Student: The target is a DUF4810 domain-containing protein from Porphyromonas.

Target sequence: MRHLYPVRGVLCALGALLLSSCATTPSLYGWGNYEATSYAVAKTPSEQNLQRLIQVYEELITHPKGTRQLPPPGICAEYGYLLIKQGKPEEGRKLLEREIALYPESSIFIQTLLKRLF

Starting antibody Fv, with heavy (HC) and light (LC) chains each numbered sequentially: VH: EVQLVESGGGVVQPGRSLRLSCAASGFTDDNYNAHWVRQAPGKGPEWVAVIYGERDIPHSADSVKGRFTISRDNSFNTLYLQMNSLGPEDTAVYYCARNGDSDEGYGYFGALDFWGQGTLVTVSS VL: QSVLTQPPSVSGAPGQRVTISCTGSSSGIGSLGRVHWYQQLPGRAPKLLIFDNKRRSSGVPDRFSGSKSGTSASLAITGLQTEDEAYYYCQSLHAAFMELVFGGGTKVTVL

A model of the two together, with the target as the first chain:
């Protein structure tokens, strides 16, 4: 049995209609702190910010949330590229190939990148 | 109430093929990751393969890559493992397993909350 | 390296506490890996006991608890009972390969 995604009531504005509640539609993917953390790296590329982004990548890959229960689109590719730059080309290549398998629409882009990197 | 039942195991000669099935019942969704996990005699479990979510994306361990193929027929809630070019190292109990509740943070390779009883595959001359 | 290392056996008398360690390489279950624990009774399939490092599966008594620190995780059984005699396996995910990895198992013997 699979748990239902949380449905959370949002206060409706009308007092006489407070008997109803609003539901939150669950997202296909859970992004965690990706947006803020990736922005911080882009703006101020420090070792500390990079380590926080690596933590976000690993959490999104190893404990994906959202209704699809998959790493969000692009995450495997971004982390794979980073691993290659950090001198871990085998691990990085596998993540780039995984991005294609999970999201075939990225195939042309990722294959072009793989040819450049290997 | 909820069940996973493996079948198709048996004794086969090296180099032969075998197809395992896993029938699922009592589940109310079909958007889940399903796995094959094997356990050789006296050893711990070894992950073999997964088929991911609603897109049915297969992925298998390097030790069986090219020889084993995972697939799923959602019309009949059935998971398959096609095993080709079997060798003695493939002798094991084969379990099908799936993840549990997704809103608890279980994900793509989360914990395996449901397991079948296993089916024994013996590769012997 | 994704090998998860467990002691091959631990033992305790009824009522005692036993702990089982699960140690990965720095790239295995690292600081970010989630660890799950399974109990396997003889002749049975593994059963999920603890997930997400410390959360108990449904129906699991609170005498089972899990924890994780760095690349090491631990399962504790307090108030040891004879029915706790089983094999226990830790499991995690290798992030870079997106593959499940299991420990070799620990036999718990109740004296």
């Amino acid at each position: 049995m699979r748990h239902l995604y949380p449905v959370r009531g949002v206060l409706c504005a009308l007092g006489a209609l407070l008997l109803s509640s609003c539901a939150t539609t669950p997202s296909l993917y859970g992004w965690g702190n990706y947006e803020a953390t990736s922005y911080a790296v882009a703006k101020t590329p420090s070792e500390q910010n990079l380590q926080r982004l690596i933590q976000v990548y690993e959490e999104l890959i190893t404990h994906p949330k959202g209704t699809r229960q998959l790493p969000p689109p692009g995450i495997c590719a971004e982390y794979g590229y980073l691993l290659i730059k950090q001198g871990k080309p085998e691990e990085g290549r596998k993540l780039l190939e995984r991005e294609i398998a999970l999201y075939p629409e990225s195939s042309i882009f990722i294959q072009t990148l793989l040819k450049r990197l290997f | 109430e909820v069940q996973l039942v493996e079948s198709g195991g048996g004794v086969v000669q090296p180099g032969r093929s075998l197809r395992l099935s896993c029938a699922a019942s009592g589940f109310t969704d079909d958007n889940y990751n399903a796995h094959w996990v094997r356990q050789a005699p006296g050893k711990g479990p070894e992950w073999v393969a997964v088929i991911y979510g609603e897109r049915d994306i297969p992925h298998s361990a390097d030790s069986v890559k090219g020889r084993f193929t995972i697939s799923r027929d959602n019309s009949f809630n059935t998971l398959y493992l096609q095993m080709n070019s079997l060798g003695p190292e493939d002798t094991a109990v084969y379990y099908c397993a799936r993840n549990g509740d997704s809103d608890e943070g279980y994900g793509y390779f989360g914990a395996l909350d449901f397991w079948g009883q296993g089916t024994l595959v013996t590769v012997s001359s | 390296q994704s090998v998860l290392t467990q002691p091959p056996s631990v033992s305790g008398a009824p009522g005692q506490r036993v702990t089982i360690s699960c140690t990965g390489s720095s790239s295995g279950i690292g600081s970010l890996g989630r660890v799950h624990w399974y109990q396997q009774l003889p002749g049975r399939a593994p059963k999920l006991l603890i997930f997400d490092n410390k959360r108990r599966s449904s129906g699991v008594p609170d005498r089972f608890s899990g924890s994780k620190s760095g690349t090491s995780a631990s399962l504790a059984i307090t108030g040891l009972q004879t029915e706790d005699e089983a094999y226990y396996y830790c499991q995690s995910l290798h992030a870079a390969f997106m593959e499940l990895v299991f420990g070799g198992g620990t036999k718990v013997t109740v004296l």

Tutor: All the structures and binding outcomes we discuss are computed rather than measured.

Student: The first trial combines HC N31T, P58R and Y108W with LC D52N. HC Y108 rests on target P64, and LC D52 grazes target H63. Do these changes compromise recognition?

Tutor: Yes, predicted recognition is compromised. No reliable pose emerges, so contacts cannot explain why. The start remains the incumbent, our running best.

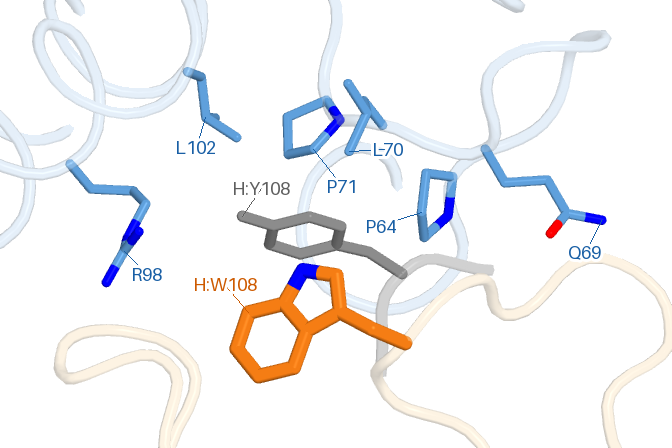
HC Y108W near target P64 and Q69, with the old side chain gray, the new one orange and target residues blue. The close-ups each come from a single predicted structure, whose polar contacts are dashed; the discussion ignores those that don't recur across predictions.

Student: HC Y32 and R98 have no steady target contacts. How do HC Y32R and R98D affect the favourability of binding?

Tutor: It is predicted to go down, again without a dependable pose. Reversing a charge at the base of CDR-H3 might disturb that loop, but neither change is isolated.

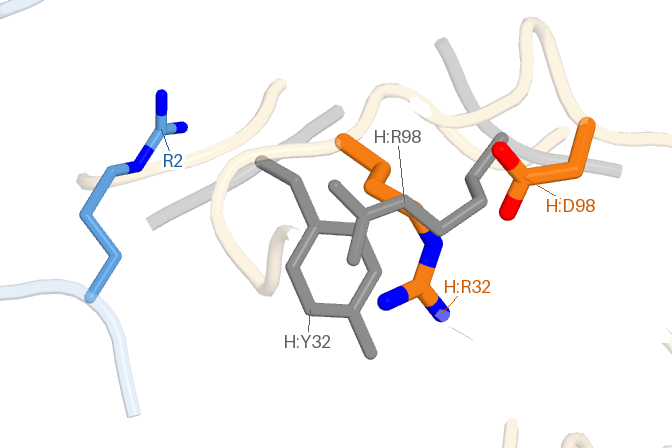
HC Y32R and R98D, with target R2.

Student: Are HC F109G and LC S57P likely to hurt the interaction? Neither old residue holds a target contact.

Tutor: No, they are predicted to help, and both carry forward. The pose shifts, and HC G109 hydrogen-bonds to target T62, backbone to backbone. Removing the ring may let the loop approach, though LC P57, still out of contact, could contribute indirectly.

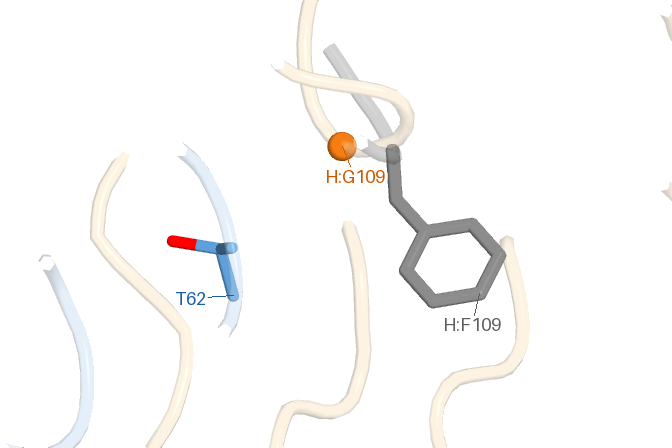
HC F109G beside target T62, with the old binder laid onto the new pose.

Student: LC L93 lies against target T62. Is binding gained or reduced with LC L93I?

Tutor: Gained, by prediction, making this the incumbent. Isoleucine still meets target T62, but the pose moves and HC N31 hydrogen-bonds to the backbone of target T67. Branching nearer the main chain may seat the loop better.

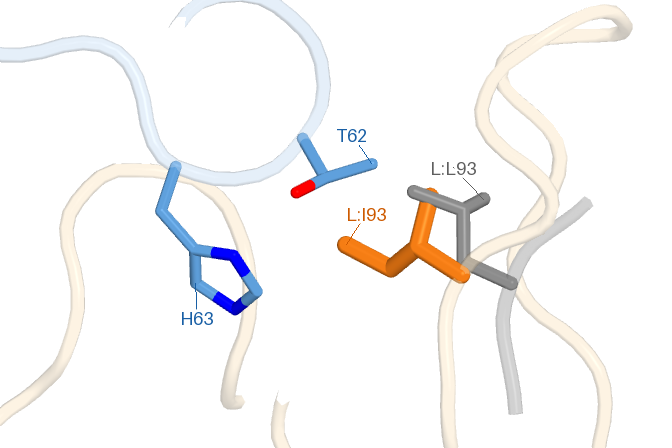
LC L93I with target T62 and H63.

Student: Next come HC Y108N and LC S31R, R34Y and F97D. HC Y108 touches target K65 and Q69, and LC F97 target E91 and K94. LC R34 pairs with target E59 but lies near the positive K65, while LC S31 is free. Is recognition compromised?

Tutor: No, modelled recognition improves, and all four stay. HC N108 meets target P64 and Q69, LC R31 hydrogen-bonds to target Q51, and LC D97 brushes target K94. LC Y34 hydrogen-bonds to target E59 and lies against H63, plausibly keeping the grip without the repulsion. No change earns sole credit.

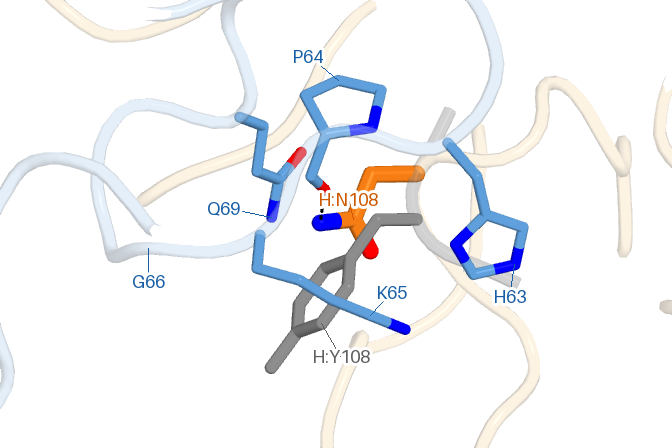
HC Y108N among target P64, K65 and Q69.

Student: HC Y106 now lacks a steady contact, and LC G33 skims target T62. How do HC Y106S and LC G33K affect favourability?

Tutor: It goes down sharply in the prediction. The lysine hydrogen-bonds to target Q55 and reaches E58 and E59, but HC N99 loses its hydrogen bond to target Q69. Despite the complementary charge, this loop may need glycine's small size or flexibility.

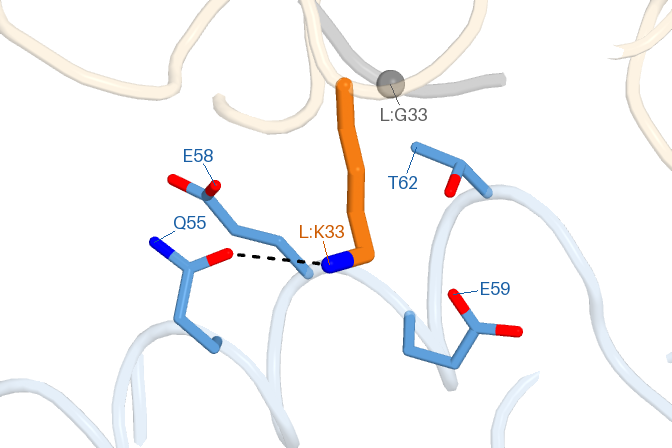
LC G33K with target Q55, E58 and E59.

Student: LC A95 sits against target E58. Is LC A95G likely to hurt the interaction?

Tutor: Yes, it is expected to hurt badly. Glycine only grazes target I61, T62 and L95, and HC D62 loses its salt bridge to target K94. The methyl group probably both fills space and steadies CDR-L3.

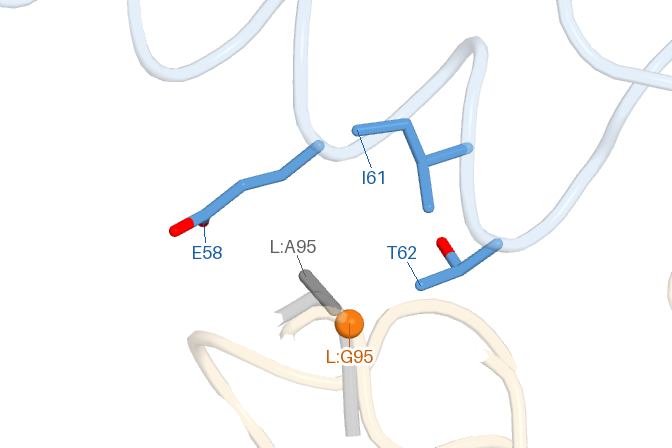
LC A95G with target E58, I61 and T62.

Student: Is binding gained or reduced with HC H59Q, D101G and E104Q plus LC S27H? HC H59 hydrogen-bonds to target R98; the others make faint contact at most.

Tutor: Predicted binding is reduced. HC Q59 still touches target R98 but lacks the hydrogen bond, a plausible cause that the other changes leave unproven.

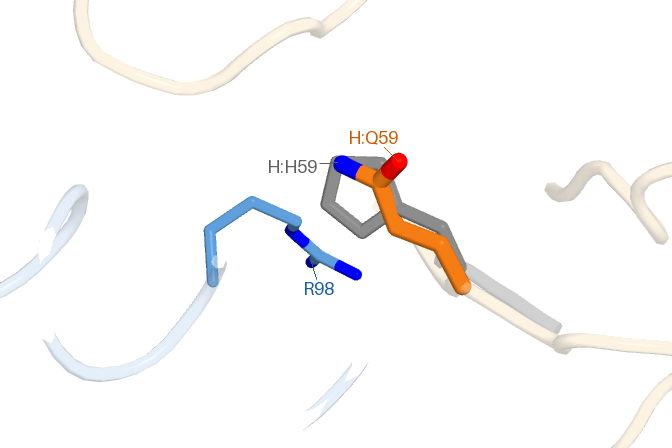
HC H59Q beside target R98.

Student: HC N33 brushes target Q69, and HC E104 has no steady partner. Do HC N33L and E104S compromise recognition?

Tutor: Yes, computed recognition suffers. Contacts at both positions stay much the same, so they do not explain the decline.

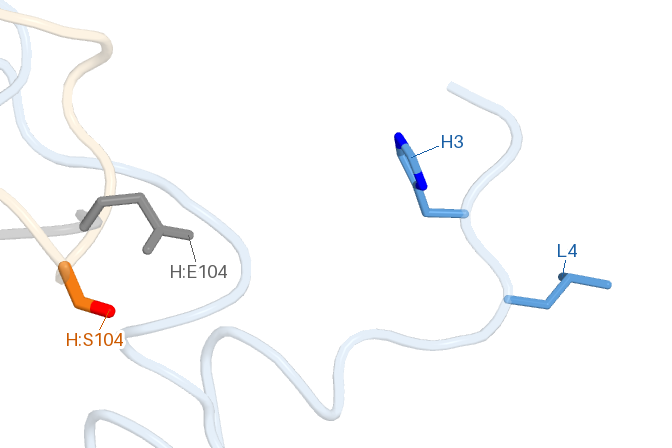
HC E104S with target H3 and L4.

Student: LC A96 touches target E91. How does LC A96I affect favourability?

Tutor: It is predicted to be essentially unaffected, so the incumbent stands. Isoleucine also reaches target Y79 and K94, but the pose shifts and HC D62 loses its salt bridge to that lysine. Gain and loss may cancel.

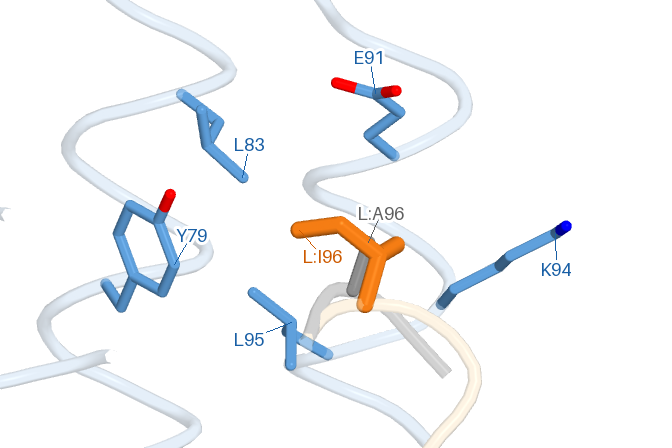
LC A96I among target Y79, E91 and K94.

Student: HC R55 lies against the like-charged target R68 and hydrogen-bonds to the backbone of target L102. HC D103 touches target L4. Are HC R55L and D103W likely to hurt?

Tutor: No, the modelled interaction stays about the same, and neither is kept. Leucine still meets target R68, while tryptophan finds no lasting partner. Relief from repulsion may offset the lost contacts.

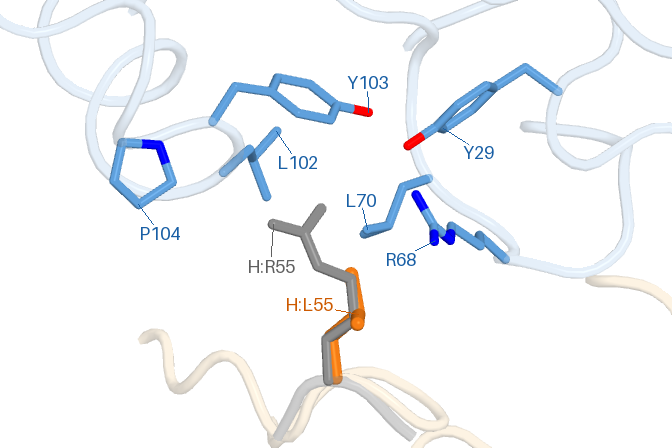
HC R55L with target R68 and L102.

Student: LC Y34 engages target E59 and H63, and LC A96 target E91. Is binding gained or reduced with LC Y34T and A96W?

Tutor: Greatly reduced, according to the prediction. Threonine loses target E59 and scarcely reaches H63, while tryptophan meets only target E91 despite its bulk. Either lost reach or crowding could be responsible.

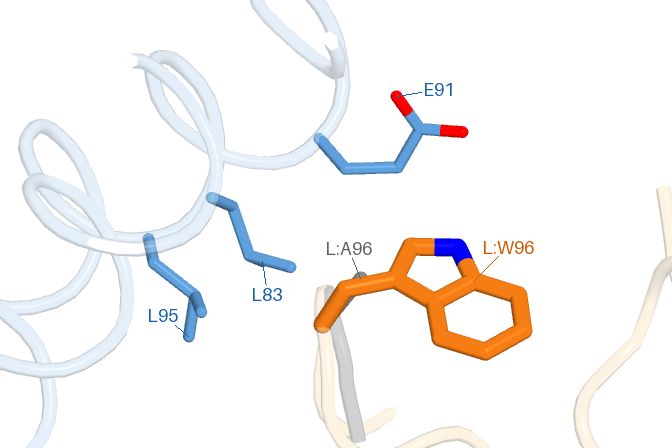
LC A96W with target L83, E91 and L95.

Student: HC G109 now lightly touches target T62 and H63. Does HC G109Y compromise recognition?

Tutor: Yes, predicted recognition is compromised, although tyrosine rests on target P64. Together with the earlier phenylalanine, this suggests that an aromatic ring suits this position less well than glycine.

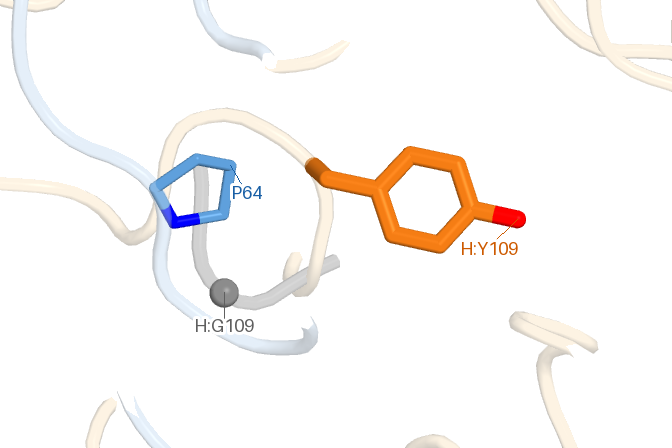
HC G109Y near target P64, with the old binder laid onto the new pose.

Student: How do HC R55M and E104S with LC A96L and D97E affect favourability? HC R55 contacts target R68 and L102, HC E104 is free, LC A96 meets target E91, and LC D97 grazes target K94.

Tutor: Computed favourability falls steeply. Methionine retains only target R68, leucine adds target Y79 and L95, and glutamate forms a salt bridge with target K94. The pose shifts, and HC D62 loses its own bridge to that lysine. The added contacts may come at the expense of overall fit, but no single cause is clear.

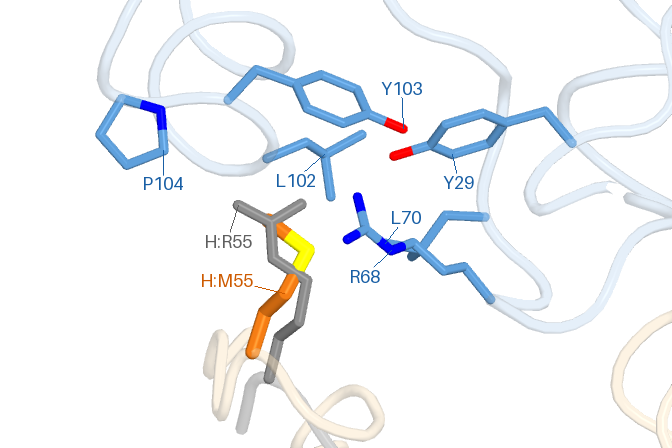
HC R55M with target R68 and L102.

Student: HC Y52 leans on target L70, and HC D101 skims target R2. Are HC Y52F and D101G likely to hurt?

Tutor: Yes, they are predicted to hurt. Phenylalanine keeps target L70 and glycine brushes target Q69, so contacts reveal little. HC D101G has now appeared in two setbacks, though never alone.

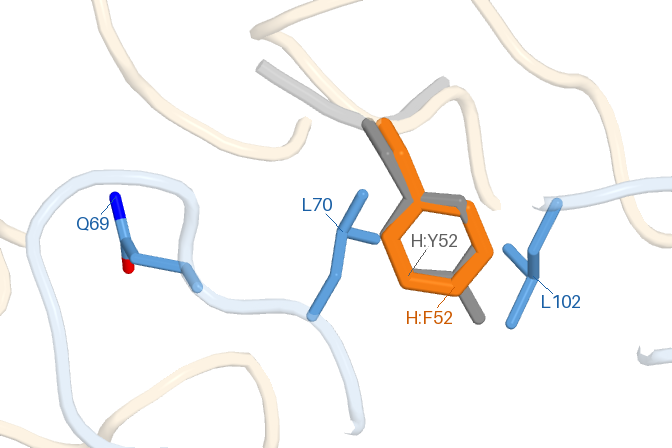
HC Y52F with target Q69, L70 and L102.

Student: HC G53 has no steady target contact, and LC A96 touches target E91. Is binding gained or reduced with HC G53A and LC A96I?

Tutor: Gained, in the model, and both join the incumbent. Isoleucine nestles among target Y79, E91, K94 and L95. HC A53 remains out of contact, but neighbouring HC E54 settles against target R68 and L70. Since LC A96I alone is neutral, alanine seems to make the difference, perhaps by stiffening CDR-H2, though it may need the isoleucine too.

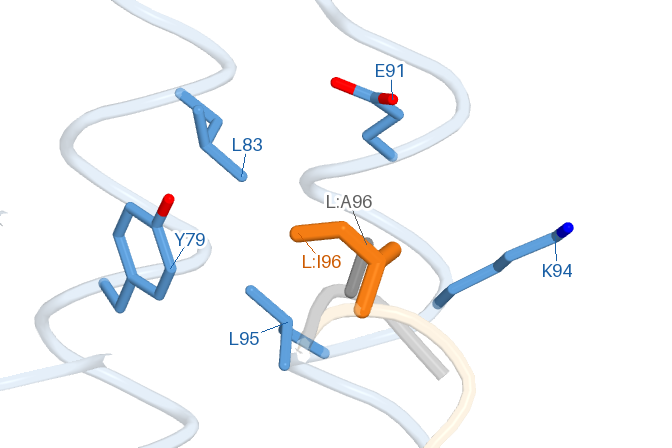
LC A96I among target Y79, E91, K94 and L95.

Student: HC I57 rests on target L102, and LC I93 on target T62. Do HC I57V and LC I93Y compromise recognition?

Tutor: Yes, predicted recognition is severely compromised. Valine hardly reaches target A101 and L102. Tyrosine adds target I61, but LC I96 loses target K94 and LC M98 loses target P71. One side chain may be too short and the other too bulky.

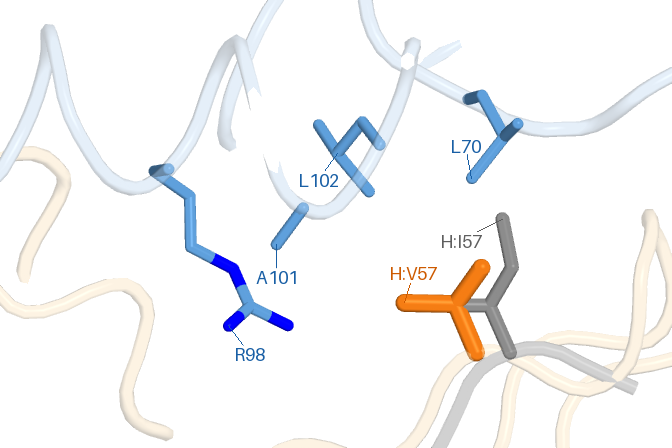
HC I57V with target A101 and L102.

Student: Which design is best overall?

Tutor: The incumbent, carrying HC G53A, Y108N and F109G with LC S31R, R34Y, S57P, L93I, A96I and F97D. It is predicted to bind far better than the start, with a confidently modelled interface.

Final sequence: VH: EVQLVESGGGVVQPGRSLRLSCAASGFTDDNYNAHWVRQAPGKGPEWVAVIYAERDIPHSADSVKGRFTISRDNSFNTLYLQMNSLGPEDTAVYYCARNGDSDEGYGNGGALDFWGQGTLVTVSS VL: QSVLTQPPSVSGAPGQRVTISCTGSSSGIGRLGYVHWYQQLPGRAPKLLIFDNKRRPSGVPDRFSGSKSGTSASLAITGLQTEDEAYYYCQSIHAIDMELVFGGGTKVTVL

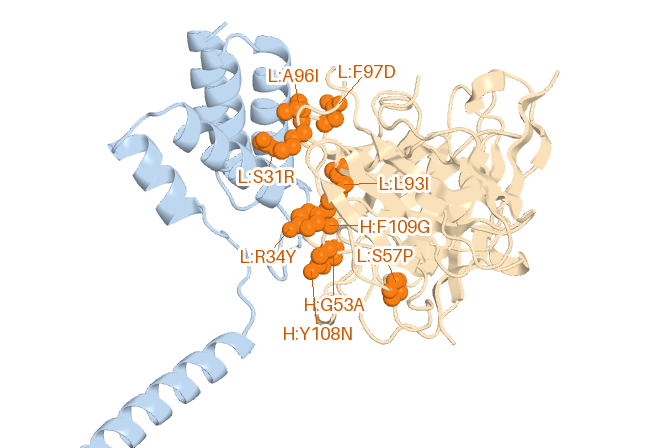
The final complex, with the target pale blue, the binder pale orange and side chains that differ from the start as orange spheres.

Student: What does this target want from a binder?

Tutor: The predictions favour closely fitted nonpolar side chains in CDR-L3: LC I93 on target T62, LC A95 on target E58, LC I96 by target Y79 and L95, and LC M98 against target I61, P71 and R98. In CDR-H2, HC Y52 and I57 cover target L70 and L102.

Around that core they favour matched polar partners. Salt bridges join LC R31 to target E58, LC D97 to target K94, and HC E54 to target R68. Hydrogen bonds join LC Y34 to target E59, LC D52 to target H63, and HC H59 to target R98.

They argue most directly against glycine at LC 95 and tyrosine at HC 109. Combined changes also caution against bulk at LC 33 or 93, and against shortening LC 34 or HC 57. An added contact is worth weighing against whatever it displaces elsewhere.